The binder covers a patch of loops and flanking helices beside the paired cysteines of its target, a DSBA-like thioredoxin domain protein from Erythrobacteraceae. It is an 85-residue minibinder that initially meets this surface with its fourth helix and the long loop after it.

Target sequence: MKTFAYAAAAALAFTAAPAMAQDWYAAQVETETGHRVGNPEAEVQLVEFISYTCPHCAHYAHDADAVMQLQYIPTGKVAVEVRPFIRNPVDLAASLLAGCGDADKFFGNHRAILSRQEVWLQKAMDASPAQTARWGSGSLGSRMRAISSDLGFYDIMESRGYSISEADACLSDETAAQSIIGTTQDAADRLGVPGTPSFALNGSLLQGVHTWPAVKASLDKALTPED

Starting binder: MALTLEQAKEIVRMFFKKVGRNDEEDLILLAKLANAMSKGDKKEAERLAEIAKKRIGEEALHEFDKFFMFGDHGHNVPLVRYNFN

The two are predicted to dock like this:
């Protein structure tokens, strides 16, 4: 009648399951205002306001991308949200394509579009009156498809694994377009974003900060313990 | 957010420097056109575009439209220039 079950003492030799070996760059989500990568509990929350047709945005991405991906986001101390800030219908087309697919496709799409900007932006600068007329008239879908054909966005999206029909579905998404327009209007009107690229750190717009070296300085200051 | 007339003049000065123009009346005209486009004032933009076509020609106006949409205006250019609806 005497039953003593000794639970084996769970040796507390979970010897440092390293803090989950968390790949914070894989933590990618769509938000109401854009796309975020990194630890949602990061003490430093950076917001980037980006126009795809802005040369300074392409320069920022070129300078920041690898350092952010390899040295800041993996620490779990910095998260980054990209918000669209559109100036023209080409920005809208690029923004719709960047957001195409699941949330974990955005940063790859974003990078593919910006890294090729010099070529496709030159095509926009060289556009004929017939081309720009098609970009400004007709349905949303017809304008976005005309832009995407004229600037070679379908080849960019194919490199990301999208068929033409998948890209066209994204280009015709009126709900996404209105969200992108609304996000831009809110950033300009409520946050006072003056142009691109611009940055907010923990909810506060960084005044006069428009380049990677300045953003890096702001991040490093925010990560420095208080004296 | 719409351009002020002074911001629009700054954009037109950048364009004029790029293409070698310096006519002050044409500068003011294109600045008013850019201001109207940034407000989404389609009637005023169409009216001013017809005047601009006559003064600087259709090719130069098209080059200005592309510069206004895609050119490098620096970091302090207001950003809602199109009515997307």
């Amino acid at each position: 009648m005497k039953t003593f079950a000794y639970a084996a003492a769970a040796a507390l030799a979970f010897t440092a399951a390293p803090a989950m070996a968390q790949d914070w760059y894989a933590a990618q989500v769509e938000t109401e205002t854009g796309h975020r990568v990194g630890n949602p509990e990061a003490e430093v929350q950076l917001v980037e306001f980006i126009s795809y047709t802005c040369p300074h945005c392409a320069h920022y991405a070129h300078d920041a991308d690898a350092v952010m991906q390899l040295q800041y986001i993996p620490t779990g101390k910095v998260a980054v949200e990209v918000r669209p800030f559109i100036r023209n219908p080409v920005d809208l087309a690029a923004s719709l394509l960047a957001g195409c697919g699941d949330a974990d496709k955005f940063f790859g799409n974003h990078r593919a579009i910006l890294s090729r900007q010099e070529v496709w932006l030159q095509k926009a600068m060289d556009a004929s009156p017939a081309q720009t007329a098609r970009w400004g008239s007709g349905s949303l879908g017809s304008r976005m498809r005309a832009i995407s054909s004229d600037l070679g966005f379908y080849d960019i999206m194919e490199s990301r694994g999208y068929s033409i029909s998948e890209a066209d579905a994204c280009l015709s998404d009126e709900t996404a377009a209105q969200s992108i327009i609304g996000t831009t209007q809110d950033a300009a009107d409520r946050l006072g974003v003056p142009g691109t690229p611009s940055f907010a750190l923990n909810g506060s717009l960084l005044q006069g900060v428009h380049t990677w070296p300045a953003v890096k300085a702001s991040l490093d200051k925010a990560l420095t313990p208080e004296d | 957010m719409a351009l002020t007339l002074e911001q629009a003049k700054e954009i037109v000065r950048m364009f004029f420097k790029k293409v070698g123009r310096n006519d002050e009346e044409d500068l003011i005209l294109l600045a008013k056109l850019a201001n109207a486009m940034s407000k989404g004032d389609k009637k005023e933009a169409e009216r001013l575009a017809e005047i601009a076509k006559k003064r600087i020609g259709e090719e130069a106006l098209h080059e200005f439209d592309k510069f206004f949409m895609f050119g490098d205006h620096g970091h302090n250019v207001p950003l809602v220039r199109y009515n997307f609806n």

Every structure and binding outcome described here is computed, not measured. Each mutant is made from, and compared with, the best design so far, called the parent. All swaps are in the binder.

Are M69->Q and L79->F tolerated together without loss of affinity?

Prediction: Yes, with expected affinity about unchanged, so the parent stays. Position 69, in the fourth helix, hydrogen-bonds to target N88 through its backbone with either side chain. In the loop, L79 lies against target F85, R87 and G195, whereas F79 meets target F85, T184 and A188 and bonds backbone to backbone with P194, apparently an even trade.

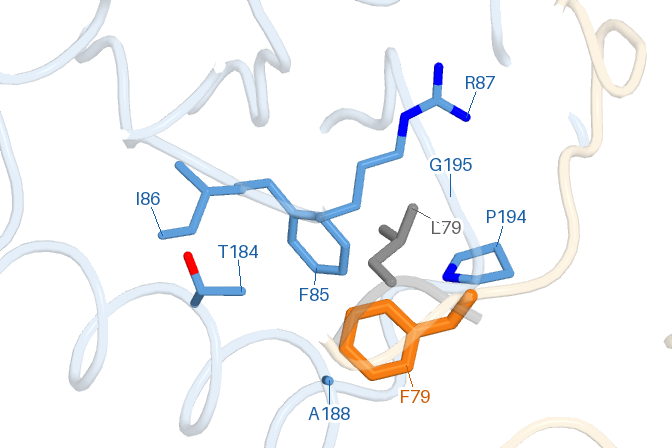
L79->F, with the old side chain gray, the new one orange and target residues, including F85, T184 and A188, blue. These views use one predicted model apiece and draw its polar contacts as dashes; the discussion ignores those that don't recur across predictions.

Does V80->I disrupt the binder's association with the target?

Prediction: No, modelled association is essentially unaffected, and the swap is not kept. Loop residue V80 has no lasting contact, and the larger isoleucine only grazes target R87.

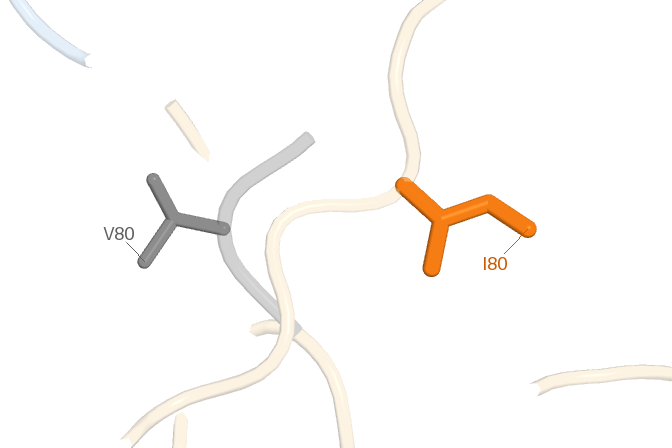
V80->I, with the old binder overlaid on the new pose and no target residue near enough to draw.

With M69->Q alone, is binding tightened or loosened?

Prediction: Seemingly neither, so the parent stays. Glutamine keeps the backbone hydrogen bond to target N88 and also rests against that residue, to no evident benefit.

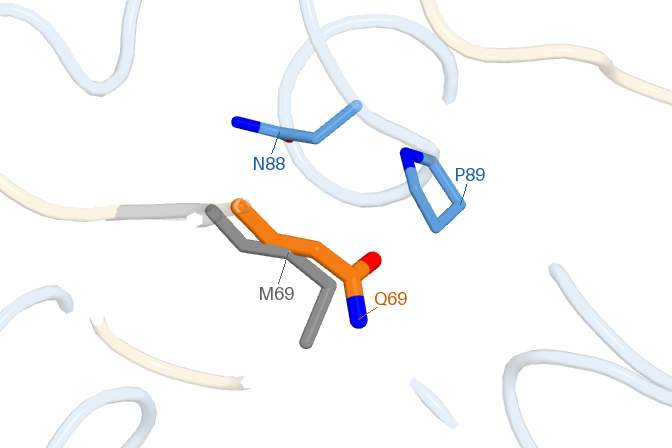
M69->Q beside target N88 and P89.

True or false: with N83->F, the binder no longer binds as well as the parent?

Prediction: False; it is expected to bind far better, and becomes the parent. Loop residue N83 has no stable partner, while F83 lies against target N88 and P89 and hydrogen-bonds through its backbone to target R143. The ring plausibly anchors the loop on the proline's nonpolar surface. The pose also shifts, so some of the gain may be indirect: binder N76 now bonds to target R87, and binder H75 leaves target H56 and H210.

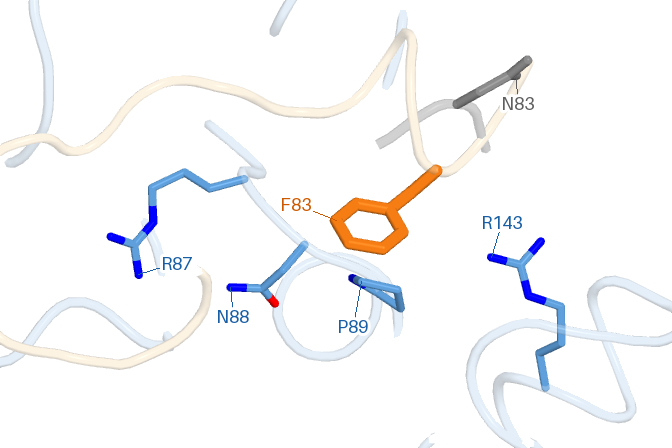
N83->F among target R87, N88, P89 and R143.

Is H62->A tolerated without loss of affinity?

Prediction: No, computed affinity falls, and H62 stays. From the fourth helix, the histidine covers target S128, P129 and T132, hydrogen-bonding to T132 and the backbone of A127. Alanine reaches only target P129, and its lack of size and polar atoms probably explains the loss.

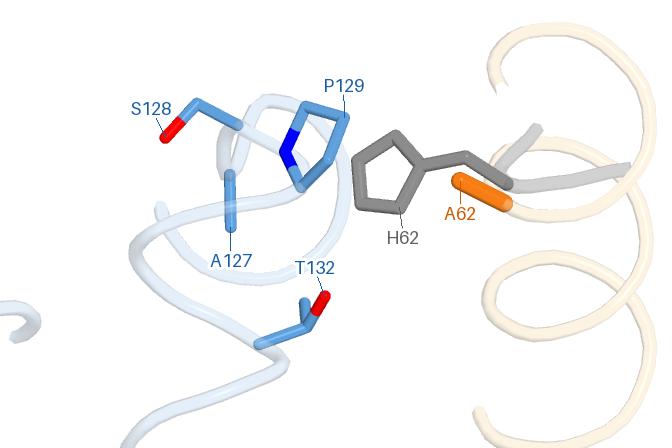
H62->A facing target A127, S128, P129 and T132.

Does F84->Q disrupt association with the target?

Prediction: Yes, modelled association is severely disrupted, and the swap is dropped. Near the end of the loop, F84 nestles among target I86, N88, P89, L92, R143 and I181. Glutamine retains only target I181, suggesting that a polar amide is a poor fit for this largely hydrophobic site.

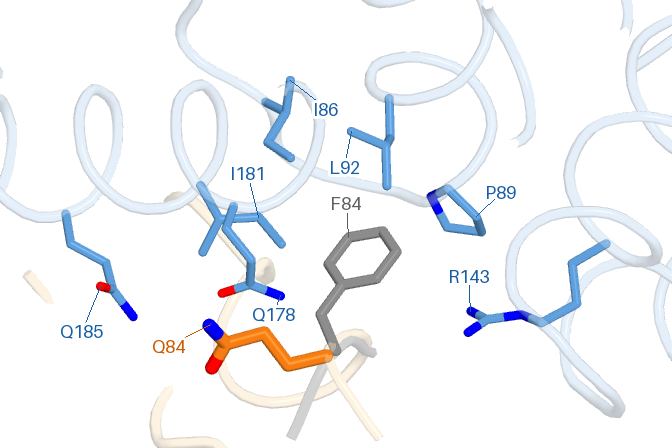
F84->Q amid target I86, P89, L92, R143 and I181.

With P78->K and F83->Y, is binding tightened or loosened?

Prediction: Loosened, by the look of it, so neither is kept. In the loop, P78 leans on target F85, while lysine finds no steady partner. Y83 keeps target P89 and the backbone bond to R143 but gives up N88. Either the loss of the rigid proline or the added hydroxyl could be responsible.

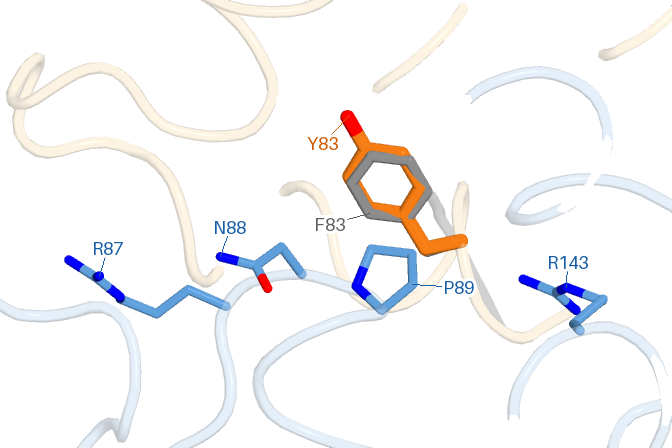
F83->Y near target R87, N88, P89 and R143.

True or false: with K18->R and F83->G, the binder no longer matches the parent's binding?

Prediction: True, it is expected to bind far less well, and the parent stays. Position 18, in the first helix, just brushes target M125 either way. G83 loses target N88 and P89 and the hydrogen bond to R143. Removing the ring and making the loop more flexible is the likelier cause, though this mutant does not separate the swaps.

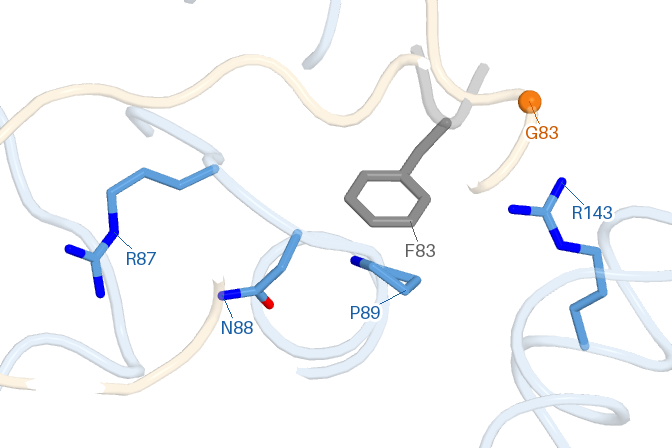
F83->G near target R87, N88, P89 and R143.

Is M69->Q tolerated without loss of affinity in the parent carrying F83?

Prediction: Yes, and computed affinity even improves, making this mutant the parent. Q69 keeps methionine's contacts with target N88 and adds a hydrogen bond from its backbone to target R87, so the side chain may help by adjusting how the helix sits. The same swap is neutral in the starting design, which suggests that its value depends on the pose that comes with F83.

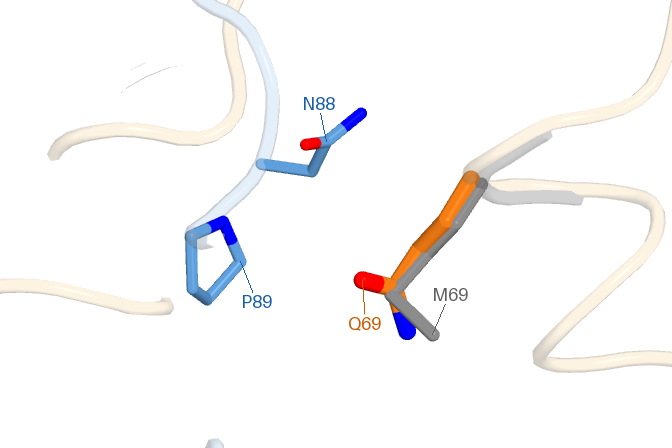
M69->Q next to target N88 and P89.

Does F83->E disrupt the binder's association with the target?

Prediction: Yes, modelled association weakens, and F83 stays. Glutamate keeps target P89 and the backbone bond to R143, and even forms a salt bridge with that arginine. However, it loses target N88, and binder Q69 loses its bond to target R87. A charge pair apparently cannot make up for the nonpolar ring.

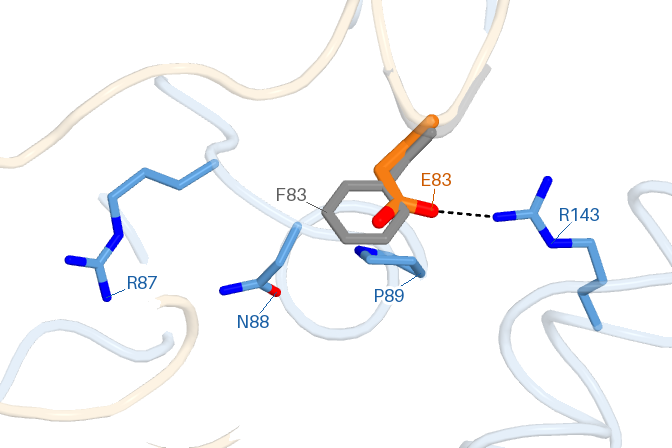
F83->E among target R87, N88, P89 and R143.

With V80->I in the current parent, is binding tightened or loosened?

Prediction: Seemingly neither, and valine stays. V80 by now touches target I86, I181 and Q185, and isoleucine exchanges I86 for T184, plausibly like for like. Binder Q69 and L79 lose some contact with target R87, without a clear cost.

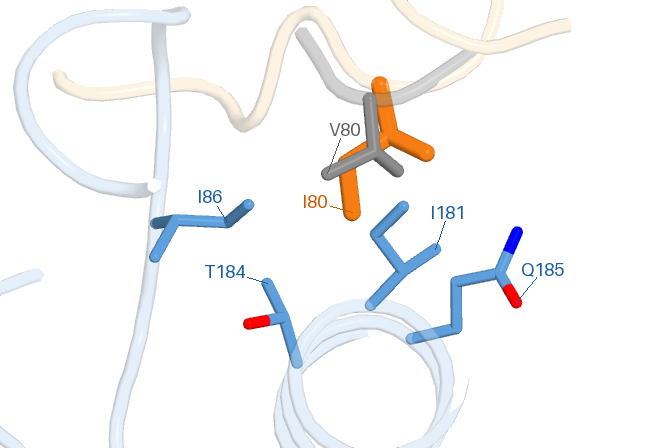
V80->I against target I86, I181, T184 and Q185.

True or false: with H73->I and L79->F, the binder no longer binds as well as the parent?

Prediction: False; it is expected to bind better, and both swaps are carried forward. Loop position 73 only skims target R87 before and after. L79 touches target R87 and pairs with its backbone, whereas F79 settles on target F85, T184 and Q185. Elsewhere, the backbones of binder M1 and F68 gain hydrogen bonds to target A188 and R87, respectively. The larger ring may suit this surface, but neither swap can be credited alone, and L79->F brings no gain when paired with M69->Q in the starting design.

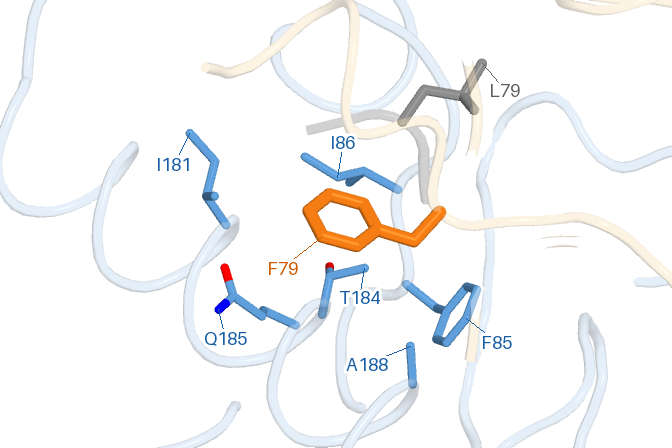
L79->F by target F85, T184 and Q185, with the old binder overlaid on the new pose.

Are F70->S and G74->L tolerated without loss of affinity?

Prediction: No, expected affinity drops sharply, and the parent stays. The mutant cannot be placed reliably on the target, so only the old contacts offer clues. F70, in the fourth helix, sits among target N88, V90, A124, M125 and W135, a mostly nonpolar site that serine could hardly fill. Loop residue G74 passes close to target C54, H56 and T196, where leucine may lack room. Either swap could be at fault.

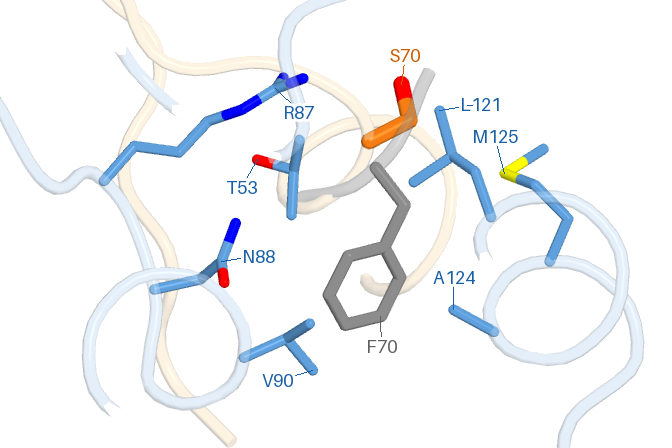
F70->S near target N88, V90, A124 and M125, with the mutant overlaid on the parent's pose.

Do R81->K and F84->Q disrupt association with the target?

Prediction: Yes, modelled association suffers greatly, and neither is kept. Loop residue R81 forms a salt bridge with target D189, which lysine fails to maintain despite its like charge. Q84 holds none of the ring's contacts, including target I86, P89, L92 and I181, and the pose shifts. Given its effect in an earlier parent, F84->Q may be enough to explain the loss.

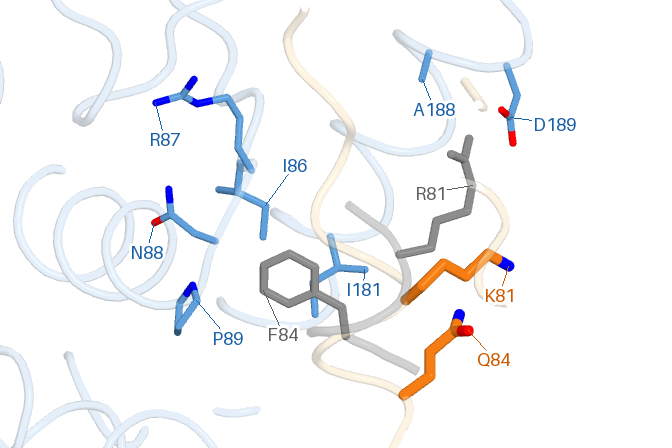
F84->Q and R81->K, with target residues including I86, P89, I181 and D189.

With F84->Q alone in this parent, is binding tightened or loosened?

Prediction: Much loosened, by the look of it, and F84 stays. Glutamine leaves the hydrophobic site and only grazes target I181 and Q185, while binder M1 and F68 lose their backbone bonds to the target. A large loss thus needs no change at binder R81, whose own contribution remains unknown.

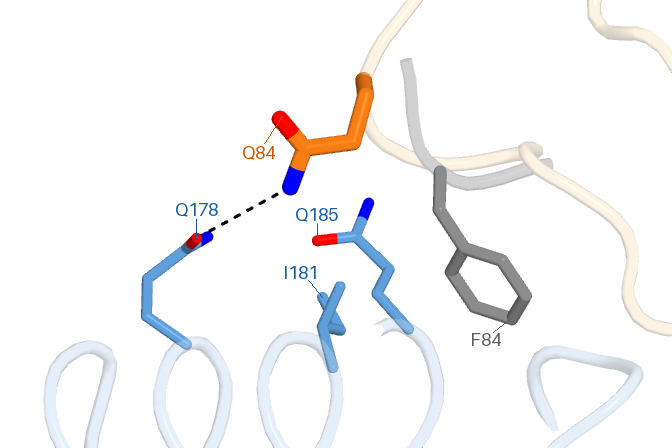
F84->Q near target Q178, I181 and Q185, with the old binder overlaid on the new pose.

The best design overall carries M69->Q, H73->I, L79->F and N83->F. It is predicted to bind far better than the starting design, with a confidently modelled interface.

Final binder: MALTLEQAKEIVRMFFKKVGRNDEEDLILLAKLANAMSKGDKKEAERLAEIAKKRIGEEALHEFDKFFQFGDIGHNVPFVRYFFN

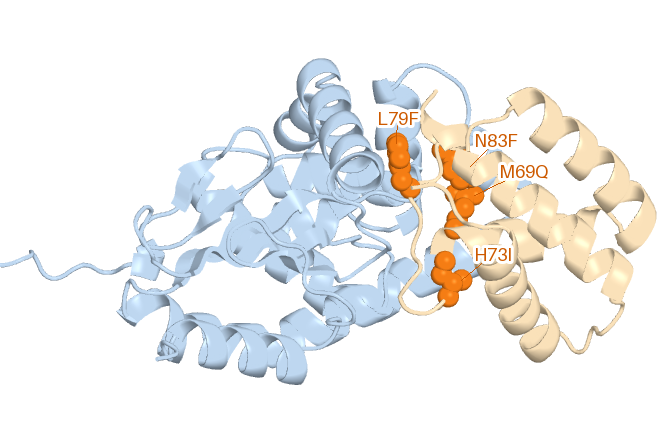
The final complex, with the target pale blue, the binder pale orange and side chains that differ from the start as orange spheres.

What does this target want from a binder?

The predictions favor phenylalanines at the end of the binder's loop: F84 for the hydrophobic site around target I86, P89, L92 and I181, and F83 against target P89. In the fourth helix, they favor a hydrogen-bonding histidine at 62 over alanine, and glutamine at 69 once F83 is present. Binder F70, G74, P78, I73 and F79 are supported only by paired swaps, while position 80 accepts valine or isoleucine. Target R87 and N88 offer hydrogen bonds to the binder's backbone, so its placement probably matters too.

The predictions argue against glutamine at binder position 84 and glutamate at 83, even with a salt bridge on offer. Less certainly, they also argue against tyrosine or glycine at 83, and against shrinking 70 while enlarging 74.